The target is the flagellar protein FlbD from Chloroflexota, or possibly one domain of it: MIRVTRFDGTVLFINANAIKSIQAAPDTIITLLNDQDRYMVRESRETVVQAILTYQRYVHQPLSGDATTAMERFILDAQSDINE

The starting binder is an antibody Fv, numbered sequentially along each chain: VH: EVQLLESGGGLVQPGGSLRLSCAASGFGPDTLMSSWVRQAPGKGLEWVSAIMWSDGSTYYADSVKGRFTISRDNSKNTLYLQMNSLRAEDTAVYYCARIEYDDDEVKNLWGRGTLVTVSS VL: QSVLTQPPSVSAAPGQKVTISCSGSSSDLANLPFSWYQQLPGTAPKLLIYDNSERPSGIPDRFSGSKSGTSATLGITGLQTGDEADYYCGTAGIDGELRVFGGGTKLTVL

The predicted pose of the binder on its target:
Amino acid sequence: MIRVTRFDGTVLFINANAIKSIQAAPDTIITLLNDQDRYMVRESRETVVQAILTYQRYVHQPLSGDATTAMERFILDAQSDINE
Amino acid sequence: EVQLLESGGGLVQPGGSLRLSCAASGFGPDTLMSSWVRQAPGKGLEWVSAIMWSDGSTYYADSVKGRFTISRDNSKNTLYLQMNSLRAEDTAVYYCARIEYDDDEVKNLWGRGTLVTVSS
Amino acid sequence: QSVLTQPPSVSAAPGQKVTISCSGSSSDLANLPFSWYQQLPGTAPKLLIYDNSERPSGIPDRFSGSKSGTSATLGITGLQTGDEADYYCGTAGIDGELRVFGGGTKLTVL
Repeated sequence: MIRVTRFDGTVLFINANAIKSIQAAPDTIITLLNDQDRYMVRESRETVVQAILTYQRYVHQPLSGDATTAMERFILDAQSDINE
Repeated sequence: EVQLLESGGGLVQPGGSLRLSCAASGFGPDTLMSSWVRQAPGKGLEWVSAIMWSDGSTYYADSVKGRFTISRDNSKNTLYLQMNSLRAEDTAVYYCARIEYDDDEVKNLWGRGTLVTVSS
Repeated sequence: QSVLTQPPSVSAAPGQKVTISCSGSSSDLANLPFSWYQQLPGTAPKLLIYDNSERPSGIPDRFSGSKSGTSATLGITGLQTGDEADYYCGTAGIDGELRVFGGGTKLTVL
């Protein structure tokens, strides 16, 4: 799951594997695989893509007692800026 | 293809009302959001109001809350702005804007604007 | 206004390069996409740059956009007299606003 902010400021968690496309004109629009669910979100396309990539890295990471830390980082990375 | 045309502007006294319309020249099956943006003479752009097409949720700038009402008529492919209790500071060119989803593309459309003048 | 600050005017000679800044006042802008709009005299605004640096079809590559942190820059090279216009930056809203515009920059080509 990745965390995004809808255009109205409300939080949404999206299954990263359900995303069909990420477009902008000029606001970011996420289209899901069912072609009916589309979300306008505040984050840039690059920020959403980075969150997806970060989530995929942590899902494939070997577990060494850090599973809680990995989940916390995935949740934060959809909102991340230069502080992460 | 799709063109937006605003109408309903004009001269009105303070405290008066106007209704702006924005007609689209084609059918866009998936409108995502429609909005009004205004520009006072010699000034910058200010967003005024928006309506999300999916659930009809409406949003307003603080400067117009309680006085302006955005609405839509899907059968006429038309966006409206009802403006009540008009003030001199509402004098501006009012643009409609639309975000559409068509053929897996998202498009950003602007109309040419309609002038509203609020003056004694 | 307090969120996005642009210089009121910039000028340069034909053929030269100019940059227009858009300075954000909130750290929340770091993850938001910036857009730029050109408004030629007497016309409606036109989307010039979106998603920080992307050009819509039909916009020549002498127009460029970039972002650093919470600030954005529009670059224009090979200035032409037809580039005289007002330029606005914009982004998604903060604090309940859906969209925020900068105050605009008037470009004069001398």

Every structure and outcome here is a computer prediction, and none has been measured at the bench.

What happens with light-chain R99G, at a CDR-L3 arginine that forms a salt bridge with the target's D27? The variant is a poorer predicted binder than the starting design, which remains the incumbent. The model finds no reliable pose, but glycine cannot pair with an aspartate, so losing the salt bridge is a plausible cause.

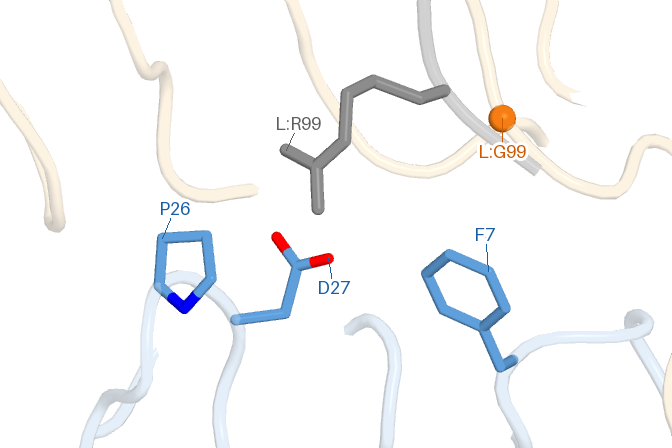
Light-chain R99G near target F7, P26 and D27, with the old side chain in gray, the new in orange and target residues in blue. Only one of the repeated predictions is pictured each time, with dashes for its possible hydrogen bonds; the text goes by what most predictions agree on, which may be fewer bonds.

How about light-chain P33G, where a CDR-L1 proline rests against target S44? Predicted affinity increases, and this variant becomes the incumbent. The glycine only grazes target R42 and S44, while light-chain E54 gains a salt bridge with target R45. Removing the rigid ring may let the light chain settle closer.

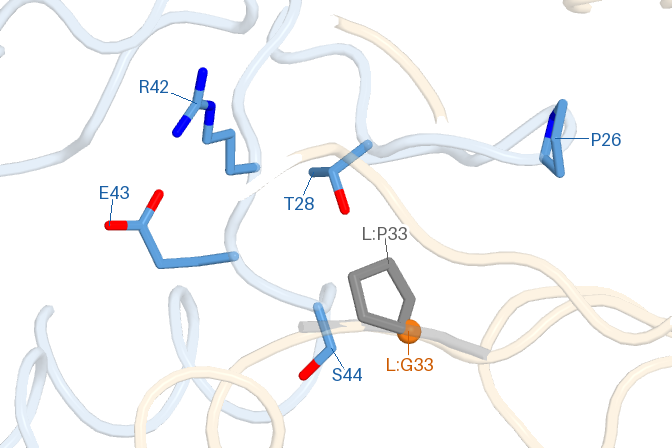
Light-chain P33G with target P26, T28, R42, E43 and S44.

Can light-chain R99F put an aromatic ring in place of the salt bridge to target D27? The variant is far inferior by the score and is dropped. Again no dependable pose emerges. With both glycine and phenylalanine falling short, the position probably needs positive charge more than bulk.

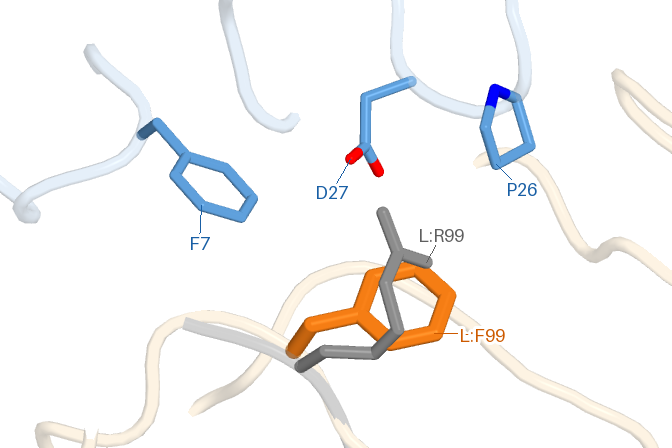
Light-chain R99F with target F7, P26 and D27.

What does heavy-chain M33E do to a CDR-H1 methionine lying against target F7 and M40? Predicted affinity decreases, so methionine stays. The glutamate still reaches M40, but loses F7 and sits near the target's negatively charged D27. Light-chain L47 also comes away from target P26. An acid seems ill suited to a greasy patch bordered by another acid.

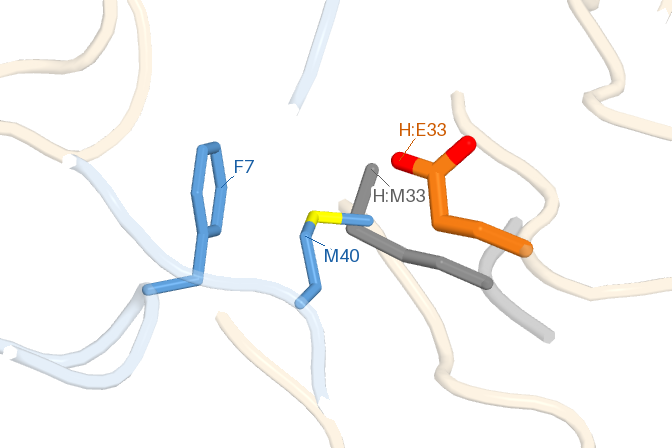
Heavy-chain M33E with target F7 and M40.

Is there room for light-chain G33D, where the glycine just brushes target R42 and S44? This is a much poorer predicted binder, and glycine is kept. The aspartate touches S44, but light-chain N31 loses its hold on target T47, and heavy-chain V106 its backbone hydrogen bond to target Q23. Since glycine beats both proline and aspartate, the loop likely needs space or backbone freedom here.

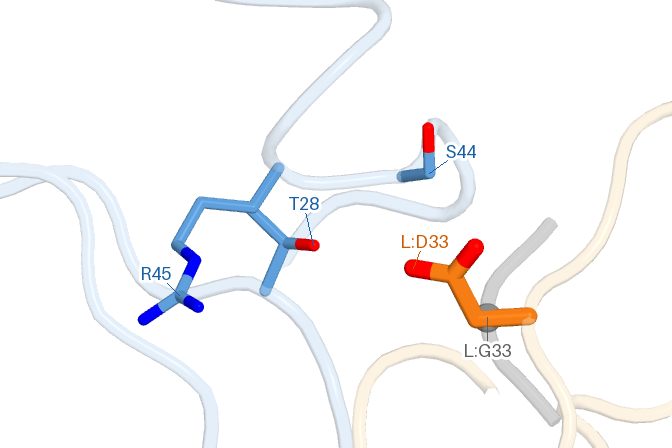
Light-chain G33D with target T28, S44 and R45.

What comes of heavy-chain Y101D+V106S with light-chain N31M+S35Y? Y101 leans on target R38, V106 on Q23, A25 and I29, and S35 on P26, while N31 contacts target S44, T47 and the I82 to E84 tail. Predicted affinity is essentially unchanged, and the incumbent stands. D101 forms a salt bridge with R38, S106 retains only A25, and Y35 stays on P26. M31 keeps the backbone hydrogen bonds to S44 and T47 but trades the tail for target Q79. Gains and losses may cancel.

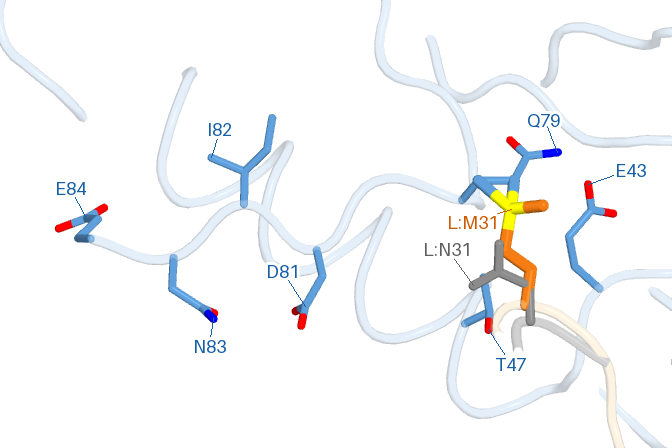
Light-chain N31M with target E43, T47, Q79 and residues D81 to E84.

And light-chain N31S alone, shortening the residue that meets target S44, T47 and the tail? It is about level by the score and is not carried forward. Serine gives up the tail yet preserves the backbone hydrogen bonds to S44 and T47, suggesting that the main chain does the useful work here.

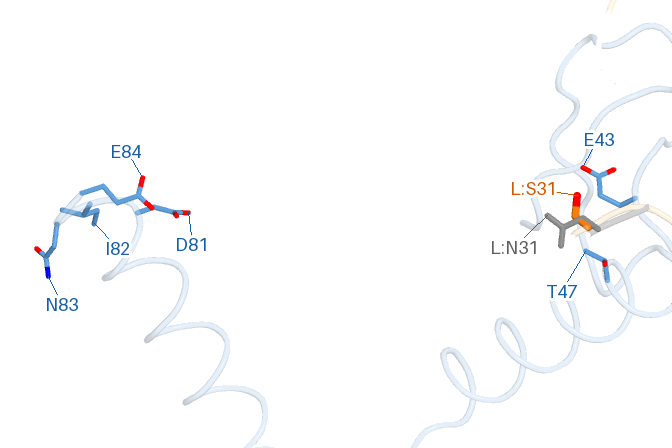
Light-chain N31S with target E43, T47 and residues D81 to E84.

Does light-chain L98P suit a CDR-L3 position that sits against target F7? The variant is superior by the score and takes over as incumbent. Proline keeps the F7 contact, heavy-chain A50 and Y59 join it there, and light-chain G96 gains a backbone hydrogen bond to target R42. Light-chain A92 leaves F7, and heavy-chain Y59 loses its hydrogen bond to target D8. The compact ring may reshape the loop so that F7 nestles between the two antibody chains.

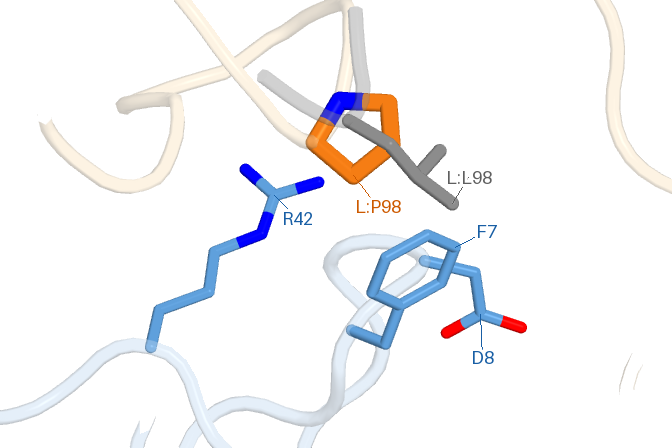
Light-chain L98P with target F7, D8 and R42.

What if light-chain L32W enlarges a leucine that lies along target R42? Predicted affinity holds roughly steady, so the incumbent keeps its leucine. Tryptophan extends to target T5 and E43, but light-chain G96 loses its hydrogen bond to R42, perhaps offsetting the added surface.

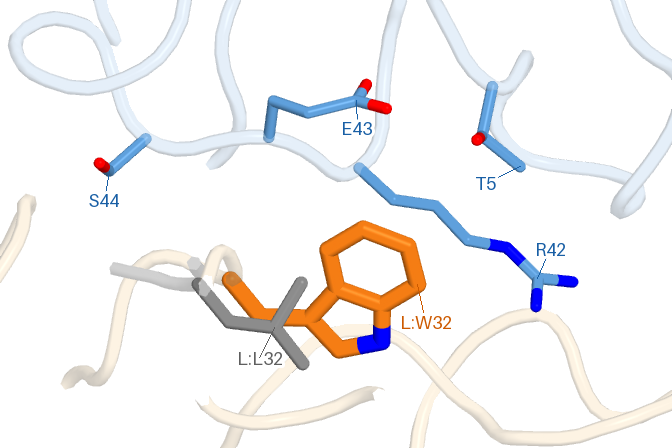
Light-chain L32W with target T5, R42, E43 and S44.

How does light-chain N31D+L32W+E54Y+A92G fare? In the incumbent, N31 holds target S44 and T47, L32 and A92 touch target R42, and E54 pairs with target R45. The combination is a better predicted binder, and the new incumbent carries all four mutations. D31 maintains the old contacts, W32 covers R42 and target E43, and Y54 and G92 only skim R45 and R42, respectively.

Light-chain G33 and E97 gain backbone hydrogen bonds to R42, while light-chain G96 loses its own and heavy-chain V106 loses one to target Q23. A closer fit around R42 may explain the gain, but no single mutation can be credited, and L32W alone is neutral.

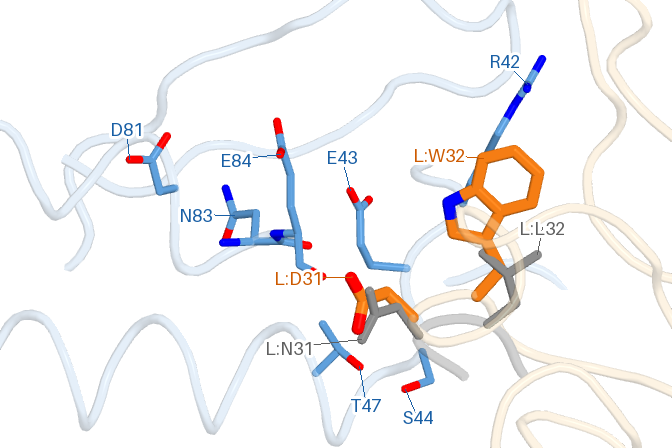
Light-chain N31D+L32W with target R42, E43, S44, T47, D81, N83 and E84.

What follows from heavy-chain A50V+Y59Q with light-chain Y54R+G92V? A50 and Y59 flank target F7, with Y59 also on D8, while Y54 and G92 lightly touch target R45 and R42. Predicted affinity decreases sharply, and the set is discarded. With no trustworthy pose, the cause is uncertain. The valines could crowd tight spaces, glutamine removes a ring beside F7, and the new arginine could repel R45.

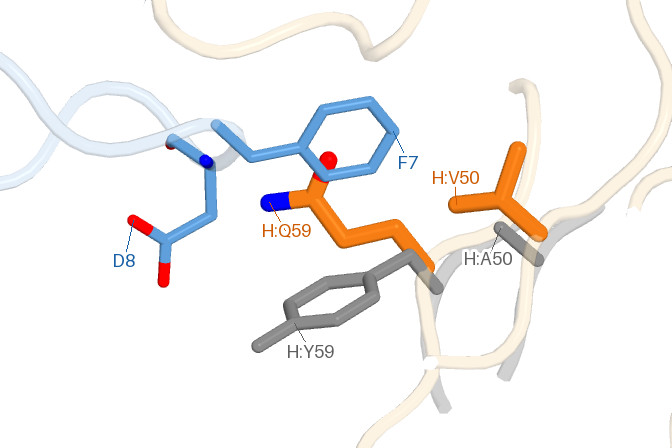
Heavy-chain A50V+Y59Q laid onto the earlier design's pose, with target F7 and D8.

Does light-chain D95T matter, at a CDR-L3 aspartate with no lasting target contact? The variant is inferior by the score, so aspartate remains. Threonine makes no lasting contact either, and the interface offers no explanation.

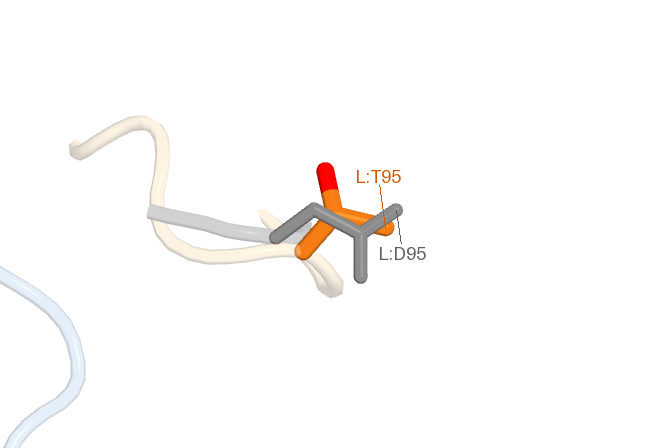
Light-chain D95T, with no target residue close enough to draw.

What about its neighbor, light-chain I94G, where isoleucine only grazes target R42? It is a poorer predicted binder and is set aside. Glycine grazes R42 too, but heavy-chain Y101 loses contact with target R38. A looser loop might shift the pose, though that link is speculative.

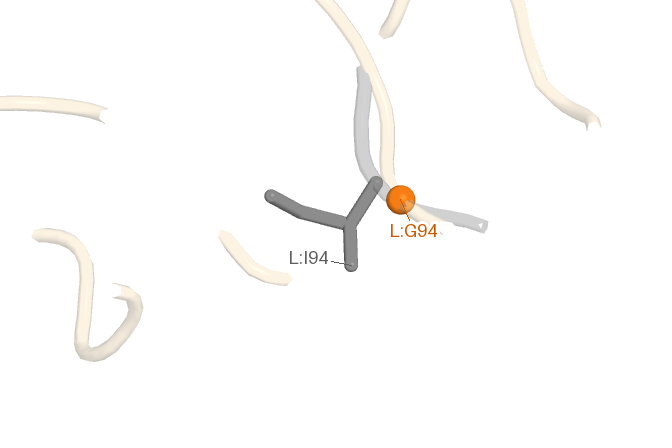
Light-chain I94G, with no target residue near enough to be shown.

Where does heavy-chain L32S+Y59M+Y101R with light-chain G93D lead? L32 rests on target I29, Y59 on F7 and D8, and Y101 on R38, while G93 makes a backbone hydrogen bond to target R42. The variant is far inferior by the score, leaving the incumbent in place. M59 and D93 preserve their contacts, but S32 hardly reaches I29. R101 hydrogen-bonds to target Q23 while sitting close to the positive R38, and heavy-chain D104 and V106 lose their Q23 contacts. Repulsion and lost hydrophobic packing are plausible causes, though neither is tested alone.

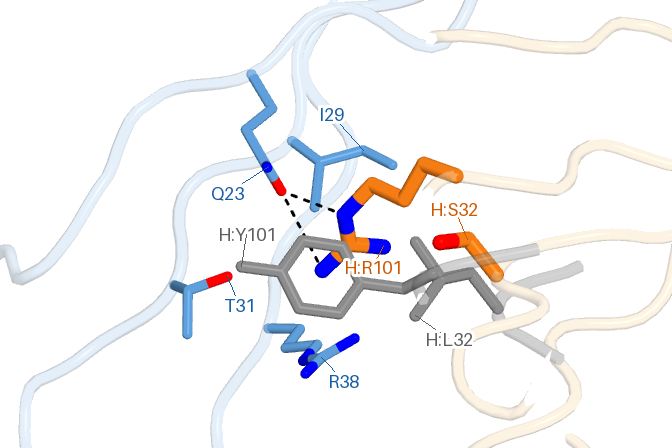
Heavy-chain L32S+Y101R with target Q23, I29, T31 and R38, the old binder laid onto the new pose.

What is the effect of heavy-chain D30I+V106I with light-chain D51E+E97L? D30 has no consistent contact, V106 sits on target Q23, A25 and I29, and E97 makes a backbone hydrogen bond to target R42. D51 touches target A24 and grips R45 through a salt bridge and a hydrogen bond to its backbone. Predicted affinity decreases greatly, and none of the mutations is kept. The model cannot place this variant with confidence. Lengthening D51 or V106 might upset a close fit, but the blame cannot be assigned.

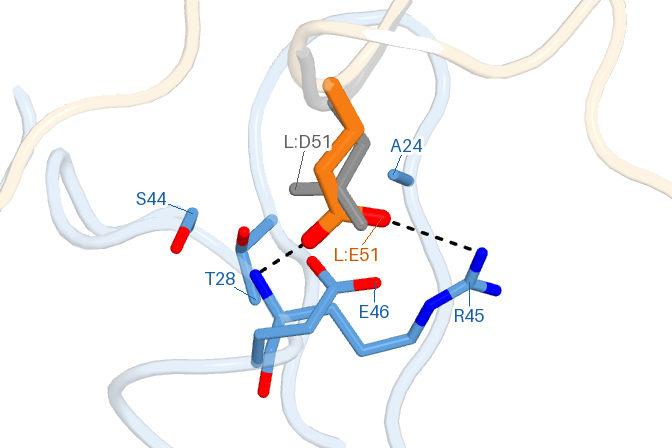
Light-chain D51E with target A24, T28, S44, R45 and E46.

Does heavy-chain Y101F change things by removing the hydroxyl from the ring against target R38? The two designs are comparable by the score, and tyrosine stays. Phenylalanine rests on R38 as well, and heavy-chain L32 picks up target M40. The hydroxyl appears dispensable.

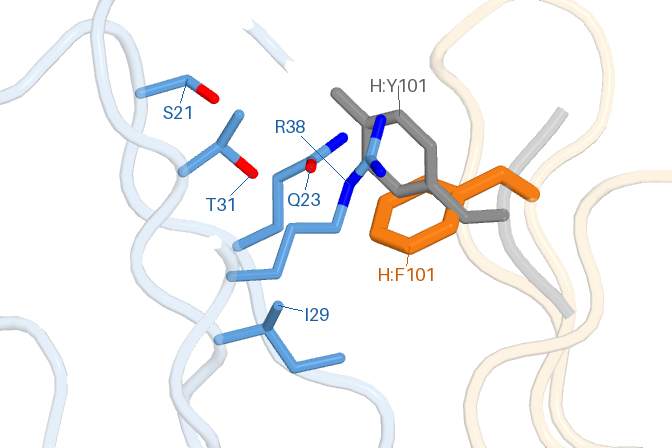
Heavy-chain Y101F with target S21, Q23, I29, T31 and R38.

Can light-chain W32Y stand in for the tryptophan spanning target R42 and E43? The variant is a poorer predicted binder, so tryptophan is retained. Tyrosine keeps R42 but loses E43. The broader ring may matter in this remodeled loop, even though it offers no advantage over leucine in the earlier background.

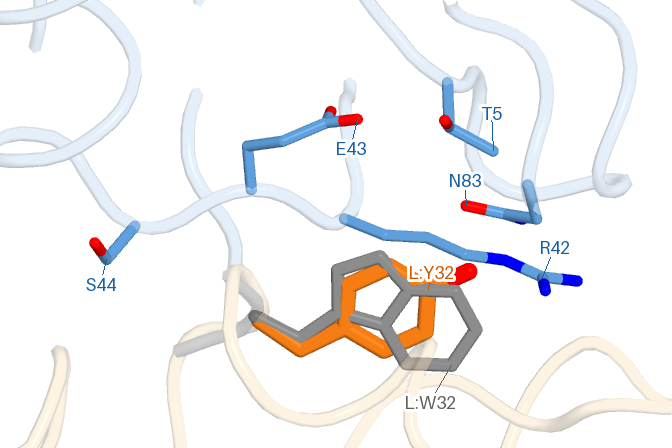
Light-chain W32Y with target T5, R42, E43, S44 and N83.

The best design overall carries light-chain N31D+L32W+P33G+E54Y+A92G+L98P and the original heavy chain. It is a far better predicted binder than the start, with a moderately confident modeled interface: VH: EVQLLESGGGLVQPGGSLRLSCAASGFGPDTLMSSWVRQAPGKGLEWVSAIMWSDGSTYYADSVKGRFTISRDNSKNTLYLQMNSLRAEDTAVYYCARIEYDDDEVKNLWGRGTLVTVSS VL: QSVLTQPPSVSAAPGQKVTISCSGSSSDLADWGFSWYQQLPGTAPKLLIYDNSYRPSGIPDRFSGSKSGTSATLGITGLQTGDEADYYCGTGGIDGEPRVFGGGTKLTVL

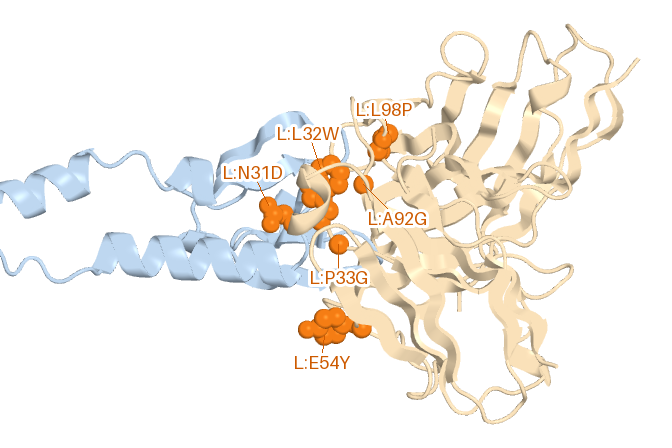
The final complex, with the target in pale blue, the binder in pale orange and side chains that differ from the start as orange spheres.

Against this target, the predictions favor hydrophobic cover for F7, M40 and I29. Light-chain P98 and heavy-chain M33, A50, M52 and Y59 surround F7, the two methionines also reach M40, and heavy-chain L32 and V106 meet I29. They favor opposite charges too, with light-chain R99 facing target D27 and light-chain D51 facing target R45, although D51 is never varied alone.

Along target R42 to T47, the preference is for a close backbone fit, with glycine at light-chain 33 and, in the final loop, tryptophan rather than tyrosine at 32. Light-chain 31 tolerates several side chains, and heavy-chain 101 accepts either tyrosine or phenylalanine against target R38. The predictions argue against replacing light-chain R99 with an uncharged residue, putting an acid at position 33 of either antibody chain and, less certainly, placing a positive charge beside target R38. They also favor keeping light-chain I94 and D95, which seem to matter despite making little or no contact.